The target is a PAS domain-containing protein from Rhodospirillales, and the sequence here may cover just one domain of it. Its binding site combines helix, strand and loop residues into a largely hydrophobic patch with polar groups around it.

Target sequence: MTDETLVLRHPKLLSLYAFWLEQCAGAPLPLASALNPAELRPWLGNLLIMDVVRGADFVYSYYGQSFSDSFGEDRVGQSIARLPEGQSDILRAEYDTVRSEIKPVARVYTADFDGVPSTWERLVLPLSEDGATVGKLLVGAYKLDRPHPIGMGTPRPV

The starting binder is a 64-residue miniprotein: LTLLTDDEALDLAKFYRMKGLSFEEIKRRVEGYFKEHGEELGVKKKLIVTRDGDKYNFEVLELN

Predicted complex (target, then binder):
Amino acid sequence: MTDETLVLRHPKLLSLYAFWLEQCAGAPLPLASALNPAELRPWLGNLLIMDVVRGADFVYSYYGQSFSDSFGEDRVGQSIARLPEGQSDILRAEYDTVRSEIKPVARVYTADFDGVPSTWERLVLPLSEDGATVGKLLVGAYKLDRPHPIGMGTPRPV
Amino acid sequence: LTLLTDDEALDLAKFYRMKGLSFEEIKRRVEGYFKEHGEELGVKKKLIVTRDGDKYNFEVLELN
Repeated sequence: MTDETLVLRHPKLLSLYAFWLEQCAGAPLPLASALNPAELRPWLGNLLIMDVVRGADFVYSYYGQSFSDSFGEDRVGQSIARLPEGQSDILRAEYDTVRSEIKPVARVYTADFDGVPSTWERLVLPLSEDGATVGKLLVGAYKLDRPHPIGMGTPRPV
Repeated sequence: LTLLTDDEALDLAKFYRMKGLSFEEIKRRVEGYFKEHGEELGVKKKLIVTRDGDKYNFEVLELN
């Protein structure tokens, strides 16, 4: 995976991206099995892991506590298909792009909690199980301090 | 490294669960981290397991 122009605003996501690049160590993809959660500690509560299932489906296998606190449930074991229809389709397209193109994607989006919208930034990083294909996704998401430009879309859960 | 928070300890445990480690190994690793940093600050904590359907979840118990 090349270090192409990926624009990130949140400093935690900038450092997470740098960490992911270091884990590649010159290979296109880091191995998911080589990730050490102690080394992920700076981000761990704002991380989730998706398992790639049957090509186009994605199942939560790790779900950081910041998301459980923000959204009121632990999604481990759930498919993204259990999300509201418009939201699941958008996530599936984004995750499938990362899987098929084998490159990181970042997006700023709006999420709604109890009628209060907030702006988040999400970074999706591909991981391999076999050194060649994407078998897991490492996803980080952080709340931005200020609302971002009007038109960033409708609120979505992470 | 700073003292491991309860939320961080729970997340470490959940990450190790995803990796397939047994509860005994997860408990050993997470509680080892508490001892390394928490005993210097006079804090004693344990990791306990609760059942949630087909999987187990974790809680942190502070001892005094």

The binder's first helix lies across target Pro37, Leu40, Leu44, Ile49 and Tyr62, while its N-terminal loop and both helices meet at target Arg41. All structures and outcomes here are computed, with no experiment behind them. Each trial is compared with the working design, meaning the best so far.

Trial 1 combines Thr2→Arg, Leu12→Phe and Arg17→Met, and is predicted to be helpful. In the first helix, Phe12 keeps leucine's contacts with target Pro37 and Leu44 and adds Ala38 and Arg41. Binder Arg2 retains a backbone hydrogen bond to target Arg41 but brings a like charge close, and Met17 gives up a glancing contact with target Asp74. The broader packing may explain the gain, though no change is isolated. All three carry forward.

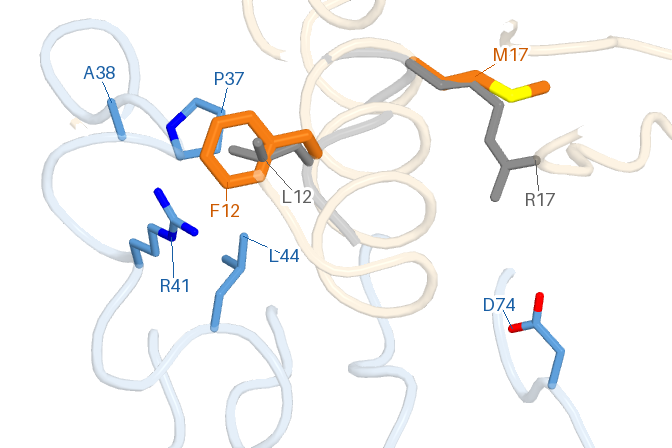
Leu12→Phe and Arg17→Met with target Pro37, Ala38, Arg41, Leu44 and Asp74; old side chains are gray, new ones orange and target residues blue. Here and below, any dashes link polar atoms that lie close in one sampled model; a bond that most other predictions lack is treated as absent in the text.

Trial 2, Phe15→Tyr, is predicted to be very harmful. Binder Phe15 sits at the center of the patch, against target Pro37, Leu40, Leu44, Ile49 and Tyr62, and the tyrosine variant cannot be placed reliably. Burying a hydroxyl among these side chains is probably costly.

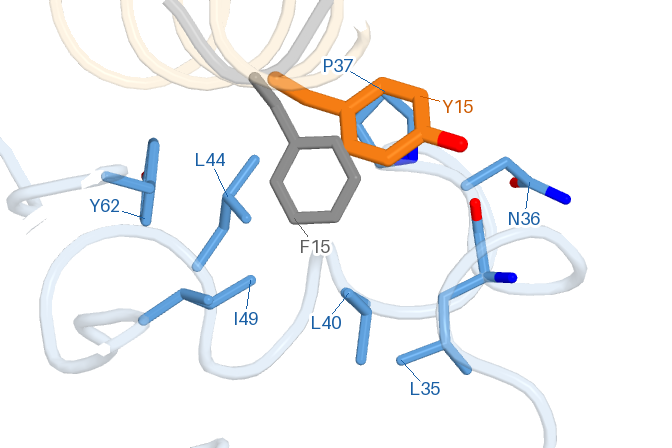
Phe15→Tyr overlaid on the earlier pose, with target Pro37, Leu40, Leu44, Ile49 and Tyr62.

Trial 3 makes Phe15→Ser, also predicted to be very harmful. Again no dependable binding arrangement emerges. Small, polar serine presumably leaves bare the hydrophobic surface that the ring covers, and Phe15 stays.

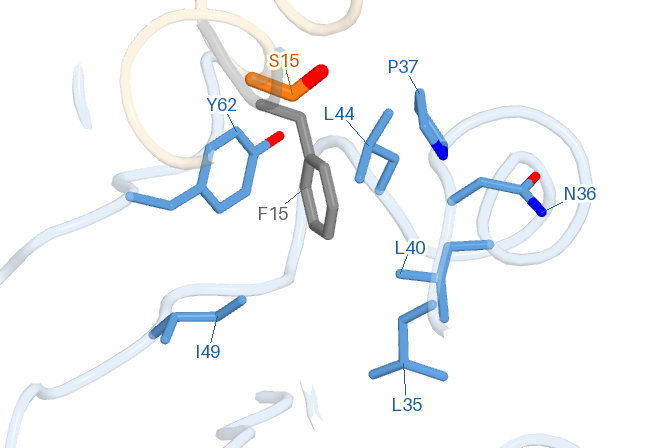
Phe15→Ser overlaid on the earlier pose, with target Pro37, Leu40, Leu44, Ile49 and Tyr62.

For trial 4, Leu4→Tyr, the predicted effect is harmful. Leucine in the binder's N-terminal loop rests against target Arg41, whereas tyrosine only grazes it. Binder Tyr33 gains contacts with target Ala38 and Arg41, but these apparently do not compensate.

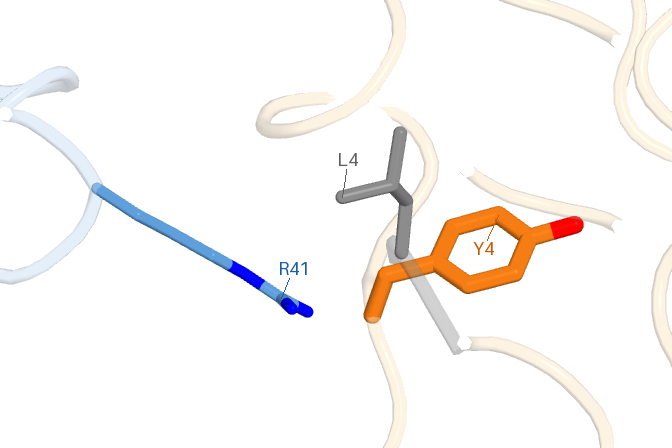
Leu4→Tyr beside target Arg41.

Tyr16→Gln, in trial 5, is predicted to be strongly harmful. The tyrosine lies against target Pro37, while the glutamine variant binds in a different pose, hydrogen bonding to the backbone of target Ser61. Aromatic rings pair well with proline, so that contact may help position the helix.

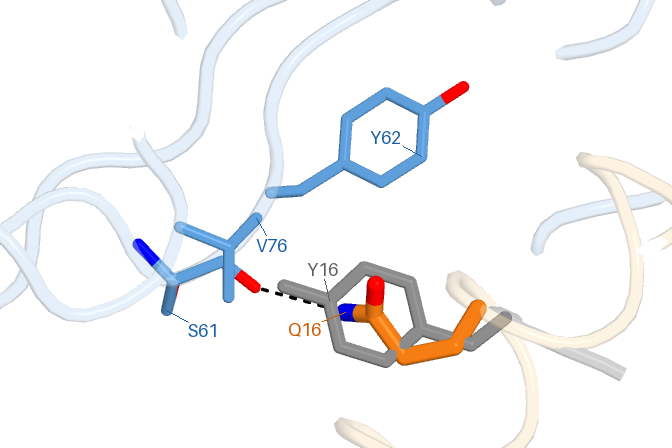
Tyr16→Gln with target Ser61, Tyr62 and Val76, the old binder overlaid on the new pose.

Trial 6 pairs Leu4→Gln with Glu8→Trp and is predicted to be harmless, with no real gain. Gln4 loses leucine's contact with target Arg41, and Trp8 replaces a salt bridge to that arginine with packing. Binder Leu3 loses its backbone hydrogen bond there, while Tyr33 gains contacts. Gains and losses may cancel, and neither change is kept.

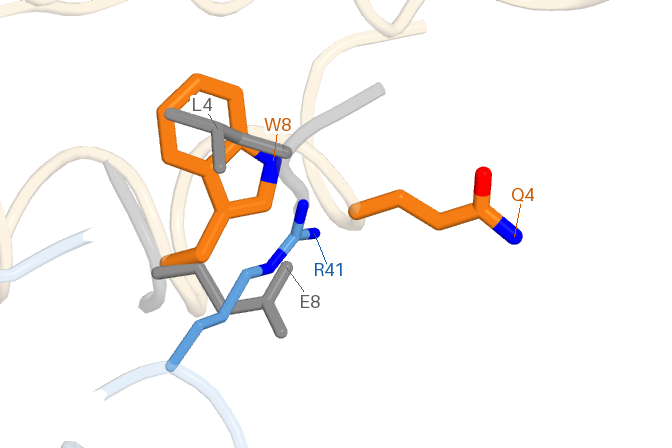
Glu8→Trp and Leu4→Gln around target Arg41.

In trial 7, Phe12→Asp is predicted to be helpful. Aspartate still touches target Pro37 but trades the ring's other packing for a salt bridge to Arg41, which loses its bonds to binder Glu8 and Leu3. Binder Met18 now reaches target Tyr62, and Tyr33 settles against target Ala38 and Arg41. Position 12 seems able to use the arginine's charge as well as its nonpolar stem. Asp12 enters the working design.

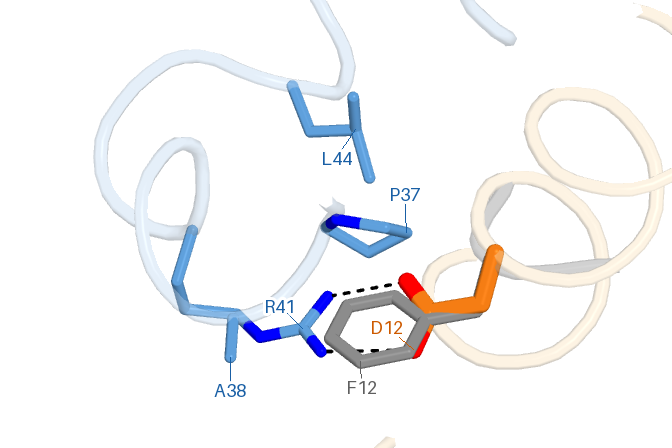
Phe12→Asp with target Pro37, Ala38, Arg41 and Leu44.

Trial 8 brings Lys19→Gly and Tyr33→Phe, together predicted to be very harmful. Binder Lys19 normally hydrogen bonds to target Asn36 and the backbone of Ser33 and Leu35, while Tyr33, in the second helix, leans on target Ala38 and Arg41. The variant has no trustworthy pose. Glycine removes the lysine's donor group and tends to loosen helices, but the missing tyrosine hydroxyl could matter too.

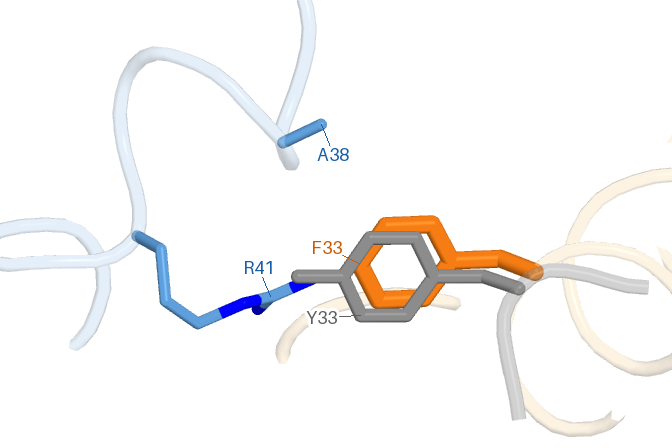
Tyr33→Phe overlaid on the earlier pose, with target Ala38 and Arg41.

Asp11→Tyr, Phe15→Trp and Tyr16→Phe make up trial 9, which is predicted to be severely harmful. The original residues span the site from target Gln65 to Pro37, and with their replacements the binder's placement becomes uncertain. Larger side chains at 11 and 15 may crowd the interface, although no single change can be blamed.

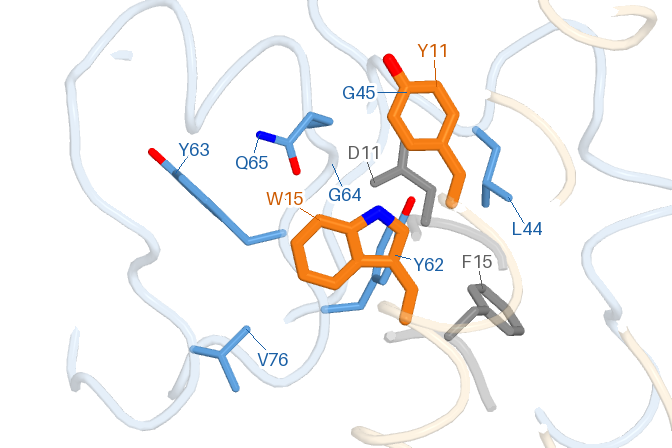
Phe15→Trp and Asp11→Tyr overlaid on the earlier pose, near target Leu44, Tyr62 and Gln65.

Trial 10, Met17→Arg, is predicted to be neutral. Neither side chain holds a lasting contact with the target, which suggests that position 17 contributes little to the gain in trial 1. Met17 remains.

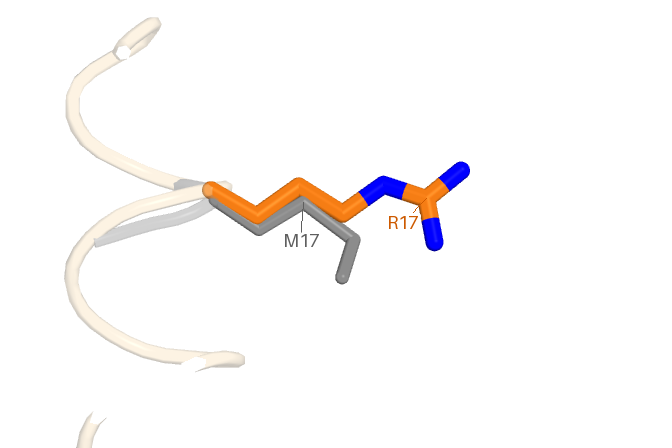
Met17→Arg, with no target residue near enough to draw.

Trial 11 introduces Asp6→Lys and Asp12→Phe, a pair predicted to be helpful, and both are kept. Phe12 again covers target Pro37, Ala38, Arg41 and Leu44. Binder Glu8 and Leu3 recover their bonds to Arg41, and Tyr33 hydrogen bonds to it as well. This design differs from that of trial 1 only by Lys6, so the lysine appears to contribute. Contacts do not explain how, since neither residue at 6 steadily touches the target.

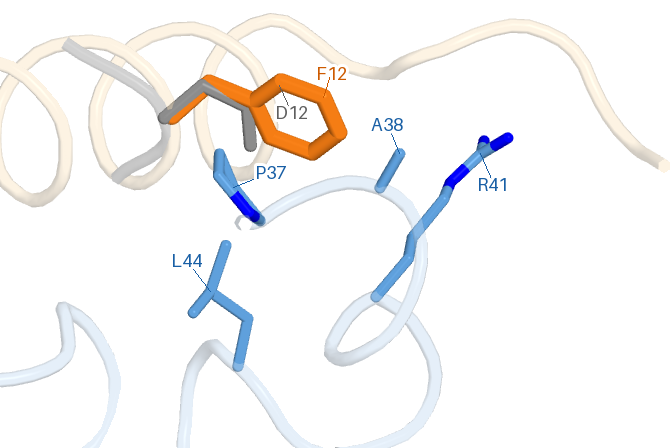
Asp12→Phe with target Pro37, Ala38, Arg41 and Leu44.

With Leu4→Pro and Glu39→Asp, trial 12 is predicted to be harmful. Proline still lies against target Arg41, and binder position 39, in the second helix, stays out of the interface. The contacts offer no explanation, though a constrained loop or aspartate's lower helix propensity might.

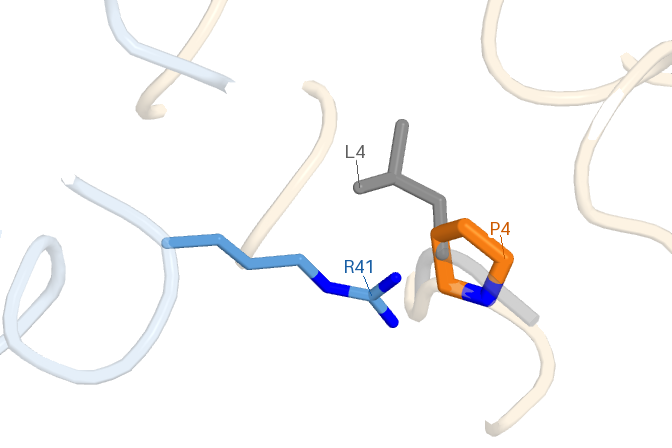
Leu4→Pro beside target Arg41.

Trial 13, Leu1→Phe with Leu4→Ser, is predicted to be very harmful. Binder Leu1 only brushes target Arg41 and Leu4 rests on it, but neither replacement maintains contact. The backbone hydrogen bond from binder Leu3 also goes, suggesting that the loop's hold on the arginine loosens.

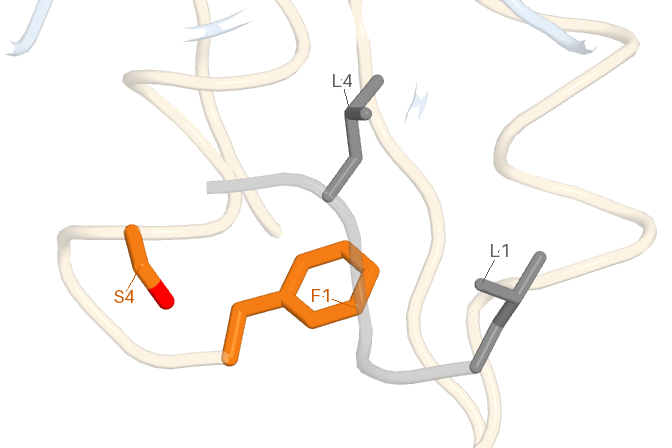
Leu4→Ser and Leu1→Phe, the old binder overlaid on the new pose, with no target residue near enough to draw.

In trial 14, Asp7→Thr and Phe12→Asp are predicted to be harmless but no improvement. Thr7 removes a like-charge approach to target Asp69 and touches Gln65. Asp12 again swaps packing for a salt bridge to target Arg41, while binder Leu3, Glu8 and Tyr33 lose their bonds to it. The exchange looks roughly even, and the working design stands.

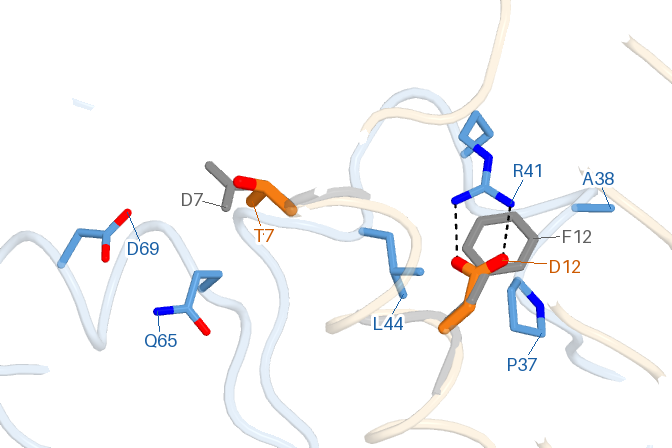
Phe12→Asp and Asp7→Thr with target Pro37, Arg41, Leu44, Gln65 and Asp69.

Trial 15 joins Asp11→Thr to Phe12→Trp, and the predicted effect is very harmful. Binder Asp11 hydrogen bonds to target Tyr62 and the backbone of Gln65, whereas threonine keeps only a contact with Leu44. Trp12 loses the phenylalanine's contact with Leu44. Binder Leu4 also leaves target Arg41, and Lys14 loses its bond to the target Tyr63 backbone. Lost polar anchoring, an oversized ring or both could be responsible.

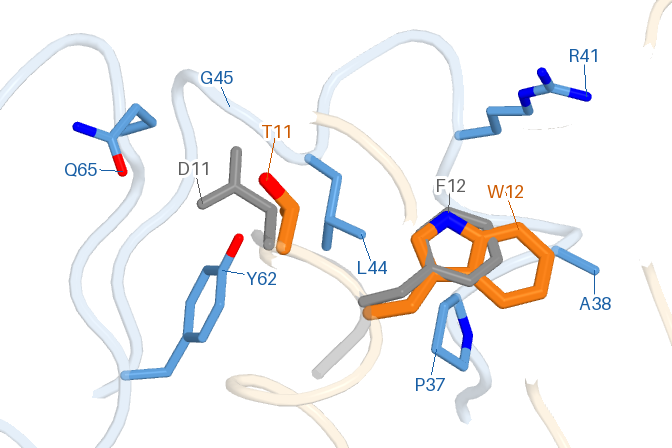
Asp11→Thr and Phe12→Trp with target Pro37, Arg41, Leu44, Tyr62 and Gln65.

Arg2→Thr and His37→Val, in trial 16, are predicted to be helpful and carry forward. Thr2 keeps the backbone hydrogen bond to target Arg41, adds one through its side chain, and removes a positive charge from the loop. That is a plausible cause, but Val37 could act through the binder's second helix, although neither it nor histidine has a stable target contact.

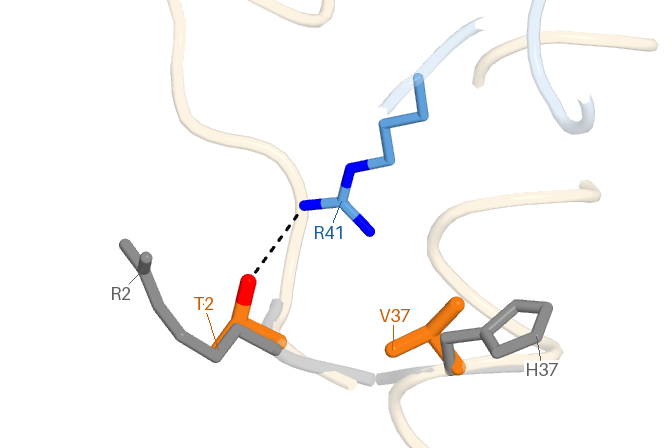
Arg2→Thr and His37→Val with target Arg41.

Trial 17 makes Lys14→Val and Met18→His, predicted to be very harmful. Valine still touches target Tyr62 but cannot supply lysine's hydrogen bonds to Gln65 and the Tyr63 backbone. His18 stays against target Ser61 and exchanges Ile49 for Val76, while binder Asp11 loses its bond to the Gln65 backbone. Either change could weaken this side of the interface, and neither is kept.

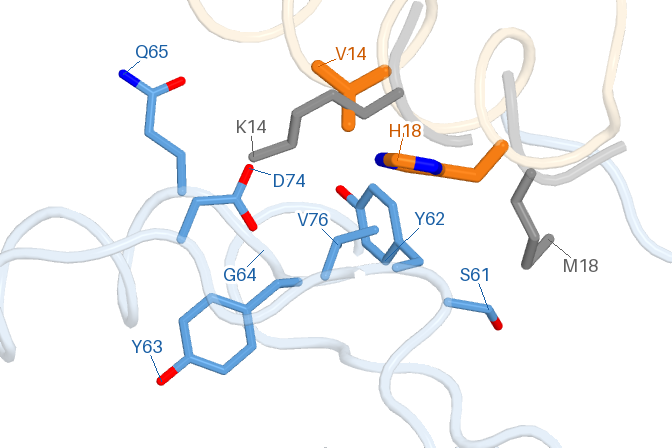
Met18→His and Lys14→Val with target Ser61, Tyr62, Tyr63, Gln65 and Val76.

The best design overall is the one from trial 16: LTLLTKDEALDFAKFYMMKGLSFEEIKRRVEGYFKEVGEELGVKKKLIVTRDGDKYNFEVLELN

It differs from the start by Asp6→Lys, Leu12→Phe, Arg17→Met and His37→Val, and is predicted to be far better, with a confidently modelled interface.

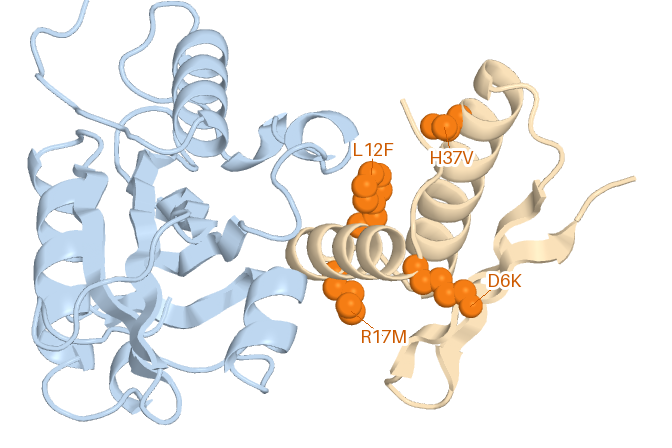
The final complex, with the target pale blue, the binder pale orange and side chains that differ from the start as orange spheres.

For this target, the predictions favor a helix with a closely fitted hydrophobic face: binder Phe15 in the central patch, Tyr16 on target Pro37, and Met18 on target Ile49. Around that face they favor side chains that hydrogen bond to the target backbone, namely binder Asp11, Lys14 and Lys19, although these and Met18 are only tested in combined changes. Target Arg41 is best surrounded, here by binder Thr2, the Leu3 backbone, Leu4, Glu8 and Tyr33, with either phenylalanine for packing or aspartate for a salt bridge at position 12.

The clearest things to avoid are a hydroxyl-bearing replacement at binder position 15, glutamine at 16 and tyrosine at 4. The predictions also argue against combinations that pull the N-terminal loop off target Arg41, remove the hydrogen bonds at the patch's edges, or place tryptophan at 12 or 15.